The target is the bacterial small ribosomal subunit protein uS8.

Target sequence: MPMTDPIADLLVRIQSGSHRGFEKIDVPASRMKVGLVRILKAEGFIANYKVMEDARKHPSIRIYLKYAGVRQEVIQGVRRISKPGLRIYRPYGAFSKRGDAGAVTIVSTPKGLLTDRQAFQAKVGGELLCQVW

Starting nanobody, numbered sequentially along the chain: EVQLVESGGGLVQAGGFLRLSCELRGSTSIFYVDAWFRQAPGKEREFVAGMGDSTYYAEFVKGRFTISRDNAKSTVYLQMSSLKPEDTAIYFCARLDNGYLNVIYGDYDYWGRGTQVTVSS

A model of the two together, with the target as the first chain:
């Protein structure tokens, strides 16, 4: 069966790898996934990432997972909000300037792929893709 | 290691046209985004046009500008027409190395030095 939700797959792989204590994971690359991973690094949920080729010469993202200490994963949870059968949209007023405590919601907007705090500052609403804490 | 060099700015009469060029020197990932921003005196830098998998234009453009790319020359263009005095600004090209197109100038990784566009009435 082909991949039906590439964003959900990415989140599950990150969470699973973090829970297992892996140093890094490799996932198939796409512009959306790279955009999400870039935000996760900027928000401090992963240590780093690199876009590279896998063994079959296909684009891949190597994601370096982040830990606060021995067996202390930084990512506590992930949630896919919108999905193909049920898209979730919110106006910018539904976001807060300070955000939720420790959580980041990633929003697809007419002004780009933004965090909830960025969407609030840009005064733009959009589709809620996922949340990470 | 990555350099962006703008050219093509200058003085033009209202209603005129210019083509700005931005040559990329160096290499970046295949998931780059190219964009043009501008900054008028006393104003904040603002998004003009961007190109990733698709193109996006700021609302004030209203069909007057077109972003394009020539991969053989590693060059991004901004074709500007129906220019107005309000378009007077320094125009910057920018590249976001790995990401998704957006209007937030702070997210872009590499910047040119800018090229002045002055539109006289």
């Amino acid at each position: 069966m082909p991949m039906t939700d590439p964003i959900a797959d990415l989140l599950v792989r990150i969470q699973s790898g973090s829970h297992r204590g892996f140093e890094k994971i490799d996932v198939p690359a796409s512009r959306m996934k790279v955009g999400l991973v870039r935000i996760l690094k900027a928000e401090g949920f992963i240590a780093n990432y690199k876009v590279m080729e896998d063994a079959r010469k296909h684009p891949s993202i190597r994601i370096y997972l982040k830990y606060a200490g021995v067996r202390q994963e930084v990512i506590q949870g992930v949630r896919r909000i919108s999905k193909p059968g049920l898209r979730i949209y919110r106006p910018y007023g539904a976001f807060s300037k300070r955000g939720d405590a420790g959580a980041v919601t990633i929003v697809s907007t007419p002004k780009g792929l933004l965090t909830d705090r960025q969407a609030f500052q840009a005064k733009v609403g959009g589709e809620l893709l996922c949340q990470v804490w | 290691e990555v350099q962006l060099v703008e050219s093509g700015g200058g003085l033009v009469q209202a209603g005129g046209f210019l083509r700005l060029s931005c040559e990329l020197r160096g290499s970046t990932s295949i998931f780059y985004v190219d964009a043009w921003f501008r900054q008028a005196p006393g104003k904040e830098r603002e998004f003009v046009a961007g190109m990733g998998d698709s193109t996006y234009y700021a609302e004030f453009v209203k069909g007057r500008f077109t972003i394009s790319r020539d991969n053989a020359k590693s060059t991004v263009y901004l074709q500007m027409s129906s220019l107005k005095p309000e378009d007077t600004a320094i125009y910057f090209c920018a590249r976001l190395d790995n990401g998704y197109l957006n209007v937030i100038y702070g997210d872009y990784d590499y910047w040119g030095r800018g090229t002045q566009v002055t539109v006289s009435s």

Every structure here is modelled, and each reported effect comes from scoring a predicted interface rather than from measurement.

## Variant 1

Asn98Pro/Asn102Ser/Gly106Glu, all in CDR3, scores level with the starting design, which remains the current lead. Pro98 keeps the asparagine's contacts with target Val34, Tyr49 and Arg38 and adds Val51. Ser102 only grazes the target, as Asn102 does, and position 106 makes no stable contact with either side chain.

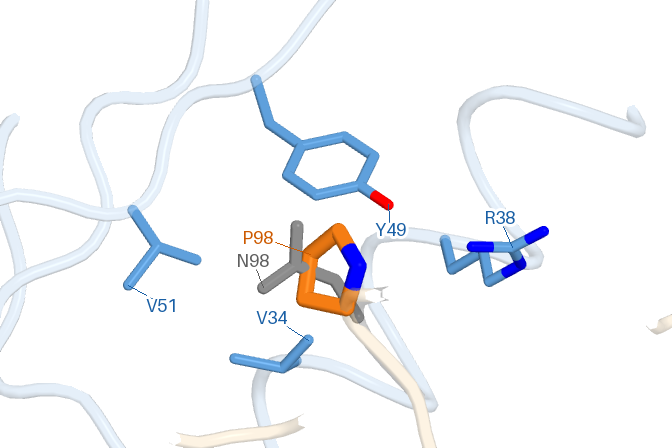
Asn98Pro beside target Val34, Arg38, Tyr49 and Val51, with the old side chain gray, the new one orange and target residues blue. Here and below, any dashes link polar atoms that lie close in one sampled model; only those that persist from model to model count as bonds in the text.

## Variant 2

Asp107Asn/Asp109Glu is a far poorer predicted binder, with no reliable pose. In the current lead, both CDR3 aspartates hold target Arg38, Asp107 through its backbone and Asp109 through a salt bridge. Removing one charge or extending the other's reach may upset this arrangement.

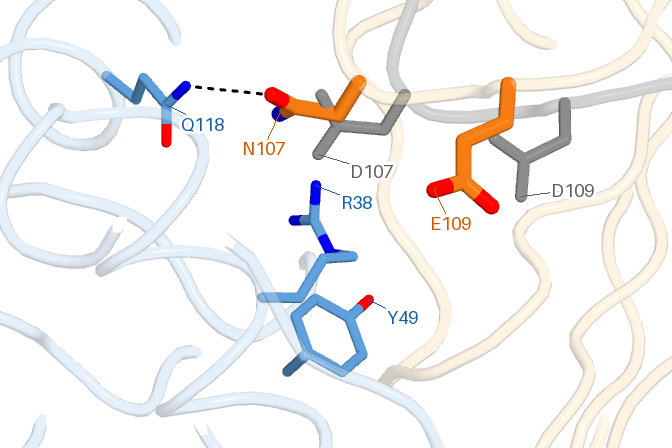
Asp107Asn/Asp109Glu near target Arg38, Tyr49 and Gln118.

## Variant 3

With Gly52Arg/Tyr56Lys/Ile104Val, computed binding falls sharply and the pose becomes uncertain. In CDR2, Gly52 skims target Arg31 and Tyr56 skims Pro110, while CDR3's Ile104 rests on Leu114. Adding two positive charges near target Arg31 and Lys111 could cause repulsion, though the shorter valine may also contribute.

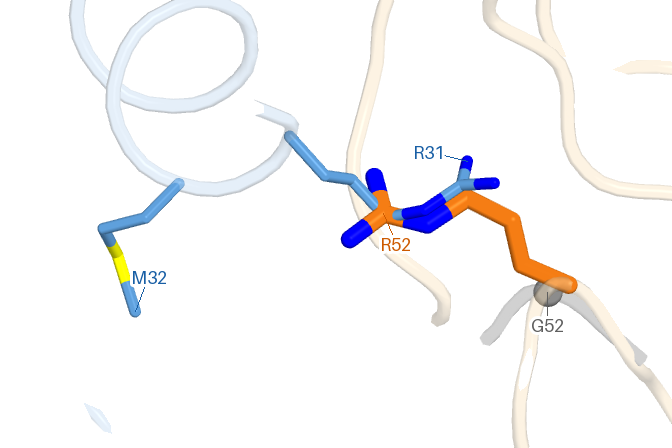
Gly52Arg, laid onto the earlier design's pose, near target Arg31 and Met32.

## Variant 4

Ile30Val/Val33Asp/Asp109Trp ranks much lower and cannot be placed confidently. It trims the CDR1 side chain lying against target Pro59, puts a charge where Val33 brushes Arg31, and removes the acid paired with Arg38. Losing that salt bridge is a plausible cause, but is not tested alone.

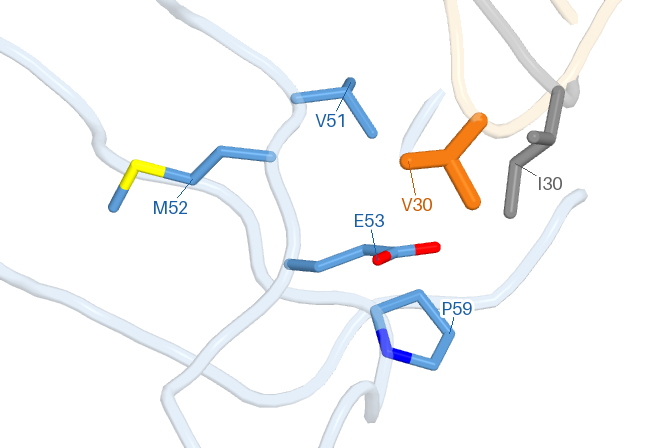
Ile30Val near target Val51, Met52, Glu53 and Pro59.

## Variant 5

Ser54Tyr/Gly106Glu scores far above the starting design and becomes the current lead. Ser54 has no lasting contact, whereas Tyr54 just reaches target Thr109, Pro110 and Gly112, and nearby Tyr56 now settles against Pro110 and Lys111. The binder's Asn98 shifts from target Val34 and Tyr49 to Val51.

Glu106 still has no stable partner. A closer fit of CDR2 to the target loop is an attractive explanation, although neither mutation is isolated.

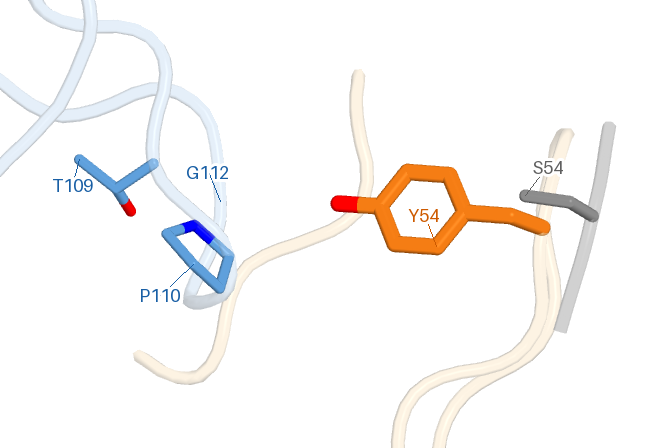
Ser54Tyr beside target Thr109, Pro110 and Gly112.

## Variant 6

Asn98Pro alone gives a better predicted binder and is carried forward. Asn98 leans on target Val51; proline covers Val34 as well and makes a backbone hydrogen bond to Arg38, while the binder's Asp97 loses one. Tyr54 also gains a hydrogen bond to the backbone of target Pro110.

A rigid, nonpolar ring plausibly suits the two valines. In variant 1, the accompanying mutations or the different background may have hidden this benefit.

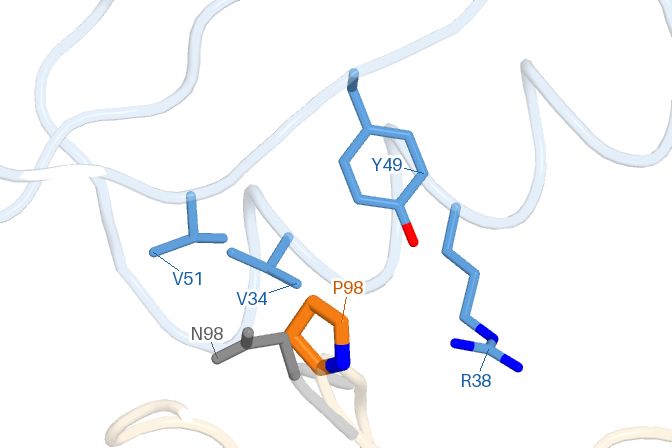
Asn98Pro with target Val34, Arg38, Tyr49 and Val51.

## Variant 7

Computed binding drops steeply with Tyr100Phe/Val103Ile. Phe100 still lies against target Arg31, Met32 and Leu113, and Ile103 keeps both the packing and the backbone pairing with Lys111. Elsewhere in the binder, Asn102 gains contact with target Gly112 and Tyr54 loses its hydrogen bond. These modest shifts do not explain so large a loss.

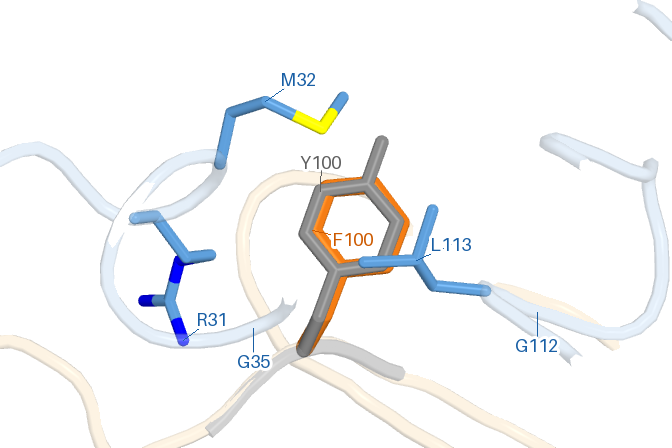
Tyr100Phe among target Arg31, Met32, Gly35, Gly112 and Leu113.

## Variant 8

Asn102Ser by itself scores below the current lead. Asparagine lightly touches the target from Lys111 through Leu114; serine no longer reaches Leu113, although the binder's Tyr100 picks up Gly112. The shorter side chain may fill this spot less well, a cost that could have offset Pro98 in variant 1.

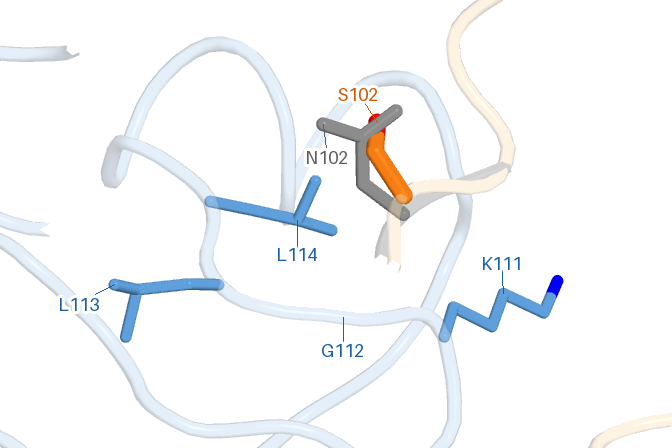
Asn102Ser alongside target Lys111, Gly112, Leu113 and Leu114.

## Variant 9

Tyr56Ile/Asn102Ser ranks far lower than the current lead. Ile56 retains target Lys111 but gives up Pro110, and Ser102 again misses Leu113. The binder's Tyr54 loses its hydrogen bond, while Ile104 gains target Gln118. The drop exceeds that of Asn102Ser alone, suggesting that losing the aromatic ring adds a cost in this setting.

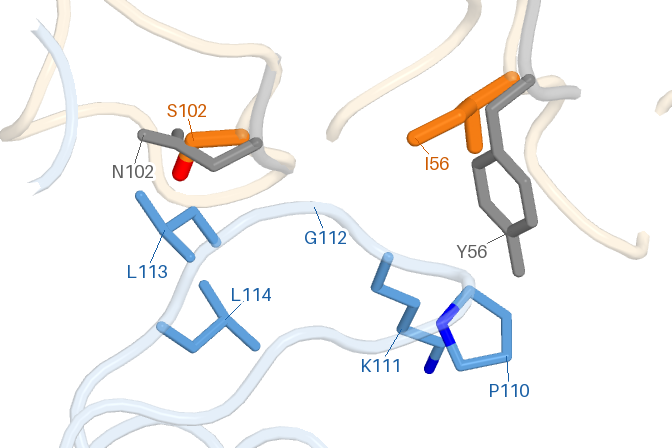
Tyr56Ile/Asn102Ser along the target from Pro110 to Leu114.

## Variant 10

With Tyr56Ile/Leu96Ile/Ile104Met, computed binding goes up, and all three mutations enter the current lead. Ile104 sits on target Leu114, whereas the longer, flexible methionine also reaches Gln118 and Gln121 in the adjoining helix. The binder's Asn102 now fits snugly against Gly112 and Leu114, and Ile96 rests on Arg38 as leucine did.

Ile56 again loses target Pro110, and the Tyr54 hydrogen bond disappears, so neither contact is indispensable. The broader CDR3 contact may outweigh them, but no single mutation can take the credit.

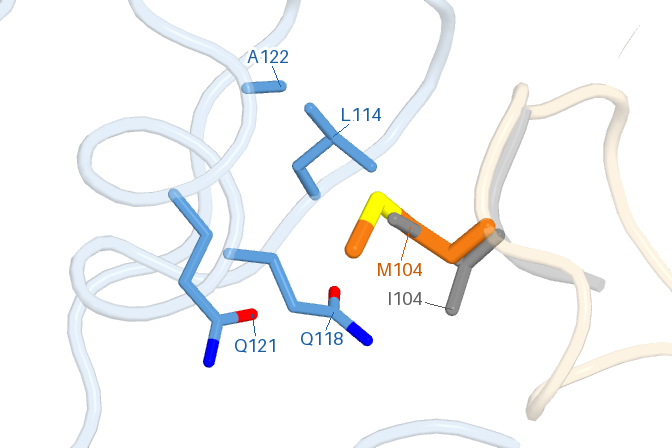
Ile104Met with target Leu114, Gln118, Gln121 and Ala122.

## Variant 11

Val103Trp is a poorer predicted binder. Like valine, tryptophan lies against target Lys111 and keeps the hydrogen bond between their backbones. However, its neighbours Asn102 and Met104 both lose target Leu114, which suggests that the bulky ring displaces this part of CDR3.

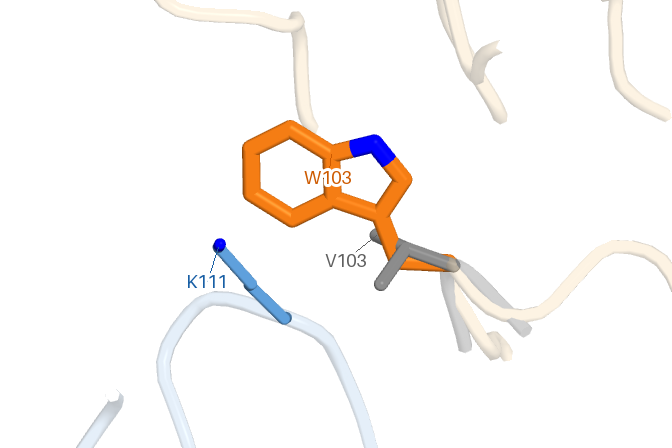
Val103Trp next to target Lys111.

## Variant 12

Pro98Trp/Asn102Trp scores far below the current lead and yields no dependable pose. Pro98 fits against target Val34 and Val51, and Asn102 against Gly112 and Leu114. One or both sites may lack room for tryptophan, and removing proline could also loosen the loop.

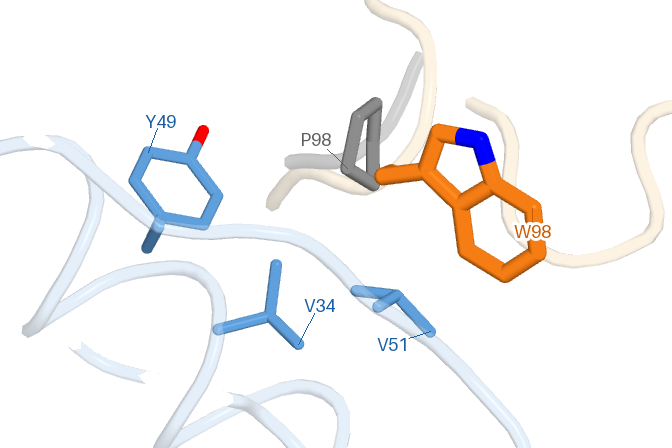
Pro98Trp, laid onto the earlier design's pose, near target Val34, Tyr49 and Val51.

## Variant 13

Asp107Lys/Asp109His sends computed binding down sharply, leaving the placement unresolved. In the current lead, Asp107 hydrogen bonds to target Gln118 and, through its backbone, Arg38, while Asp109 supplies the salt bridge. As in variants 2 and 4, disturbing the acids around this arginine appears costly, and lysine may add repulsion.

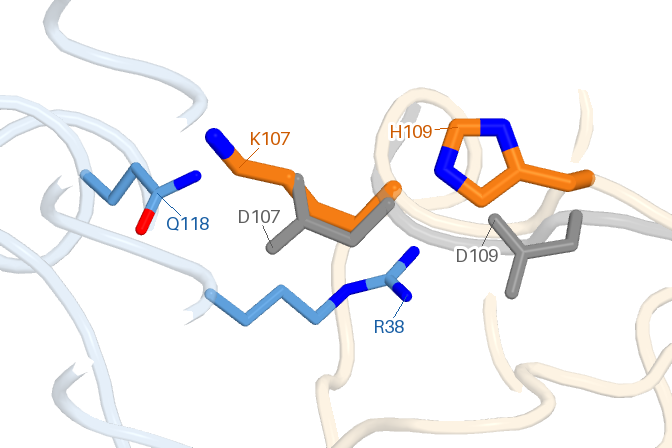
Asp107Lys/Asp109His, laid onto the earlier design's pose, near target Arg38 and Gln118.

## Variant 14

Phe31Tyr/Tyr100Leu/Met104Gln ranks much lower, with no trustworthy pose. It adds a hydroxyl to the CDR1 ring nestled among target Ala29, Ser30, Arg31, Val34, Val51 and Pro59. It also removes the ring against target Arg31, Met32 and Leu113, and makes the side chain on Leu114 more polar. Any of these could weaken nonpolar packing.

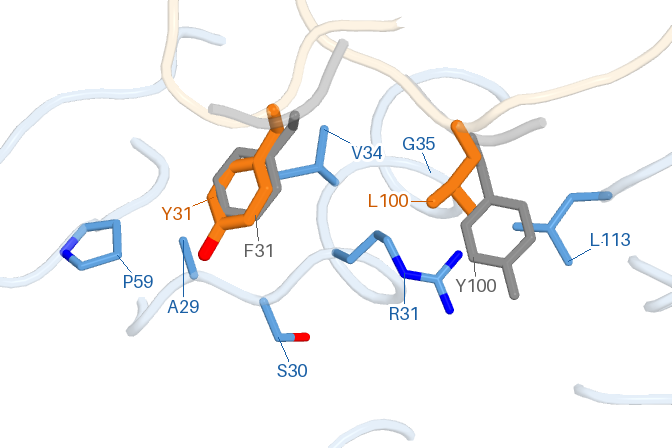
Phe31Tyr/Tyr100Leu among target Ala29, Ser30, Arg31, Val34, Gly35, Pro59 and Leu113.

## Variant 15

Phe31Arg alone makes a far poorer predicted binder that cannot be positioned reliably. The flat, nonpolar phenylalanine suits the patch formed by target Val34, Val51 and Pro59. Arginine would probably bury a charge there, beside the target's own Arg31.

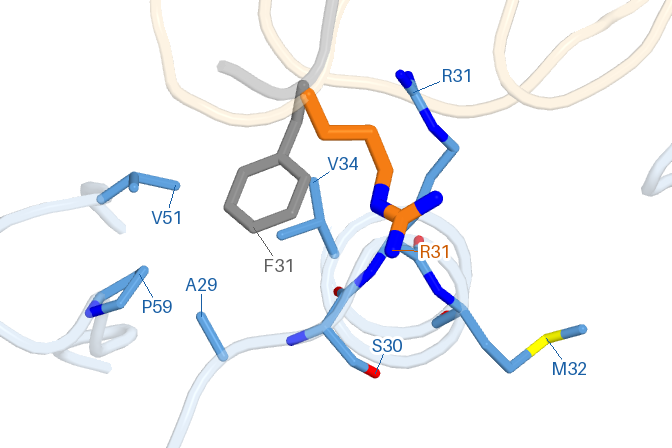
Phe31Arg, laid onto the earlier design's pose, among target Ala29, Ser30, Arg31, Met32, Val34, Val51 and Pro59.

## Variant 16

Ile56Ser/Asn102Tyr scores far below the current lead, and its pose is uncertain. Serine offers less surface to target Lys111 than isoleucine, while tyrosine may crowd the space Asn102 occupies against Gly112 and Leu114. Crowding would fit variant 12, but neither variant isolates position 102.

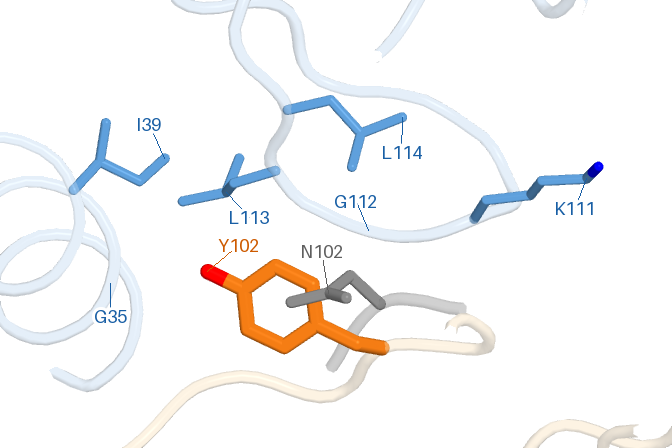
Asn102Tyr near target Gly35, Ile39, Lys111, Gly112, Leu113 and Leu114.

## The overall design

The best design is variant 10, carrying Ser54Tyr/Tyr56Ile/Leu96Ile/Asn98Pro/Ile104Met/Gly106Glu. It is a far better predicted binder than the starting nanobody, with a confidently modelled interface.

Final sequence: EVQLVESGGGLVQAGGFLRLSCELRGSTSIFYVDAWFRQAPGKEREFVAGMGDYTIYAEFVKGRFTISRDNAKSTVYLQMSSLKPEDTAIYFCARIDPGYLNVMYEDYDYWGRGTQVTVSS

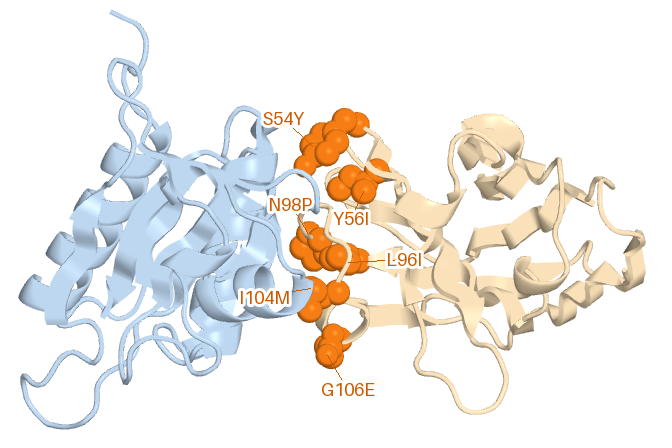
The final complex, with the target pale blue, the binder pale orange and side chains that differ from the start as orange spheres.

## What the predictions favor

The predictions favor a nonpolar aromatic, Phe31, on the target patch around Val34, Val51 and Pro59, flanked by Ile30 and a compact Pro98. The target's two interface arginines each take an aspartate and backbone hydrogen bonds. Arg31 pairs with the binder's Asp53 and also supports Tyr100, while Arg38 is held by Asp109 and Asp107.

Along target Lys111 to Leu114, the favored CDR3 pairs backbone to backbone through Leu101 and Val103, with a medium-sized Asn102 between them. A long, nonpolar Met104 extends toward Gln118 and Gln121. In CDR2, Tyr54 accompanies the largest gain, and position 56 offers a substantial side chain to target Lys111.

Single mutations argue against arginine at binder position 31, serine at 102 and tryptophan at 103. Combined mutations suggest, less directly, avoiding changes to Asp107, Asp109 or Tyr100, positive charges in CDR2, and large rings at 98 or 102.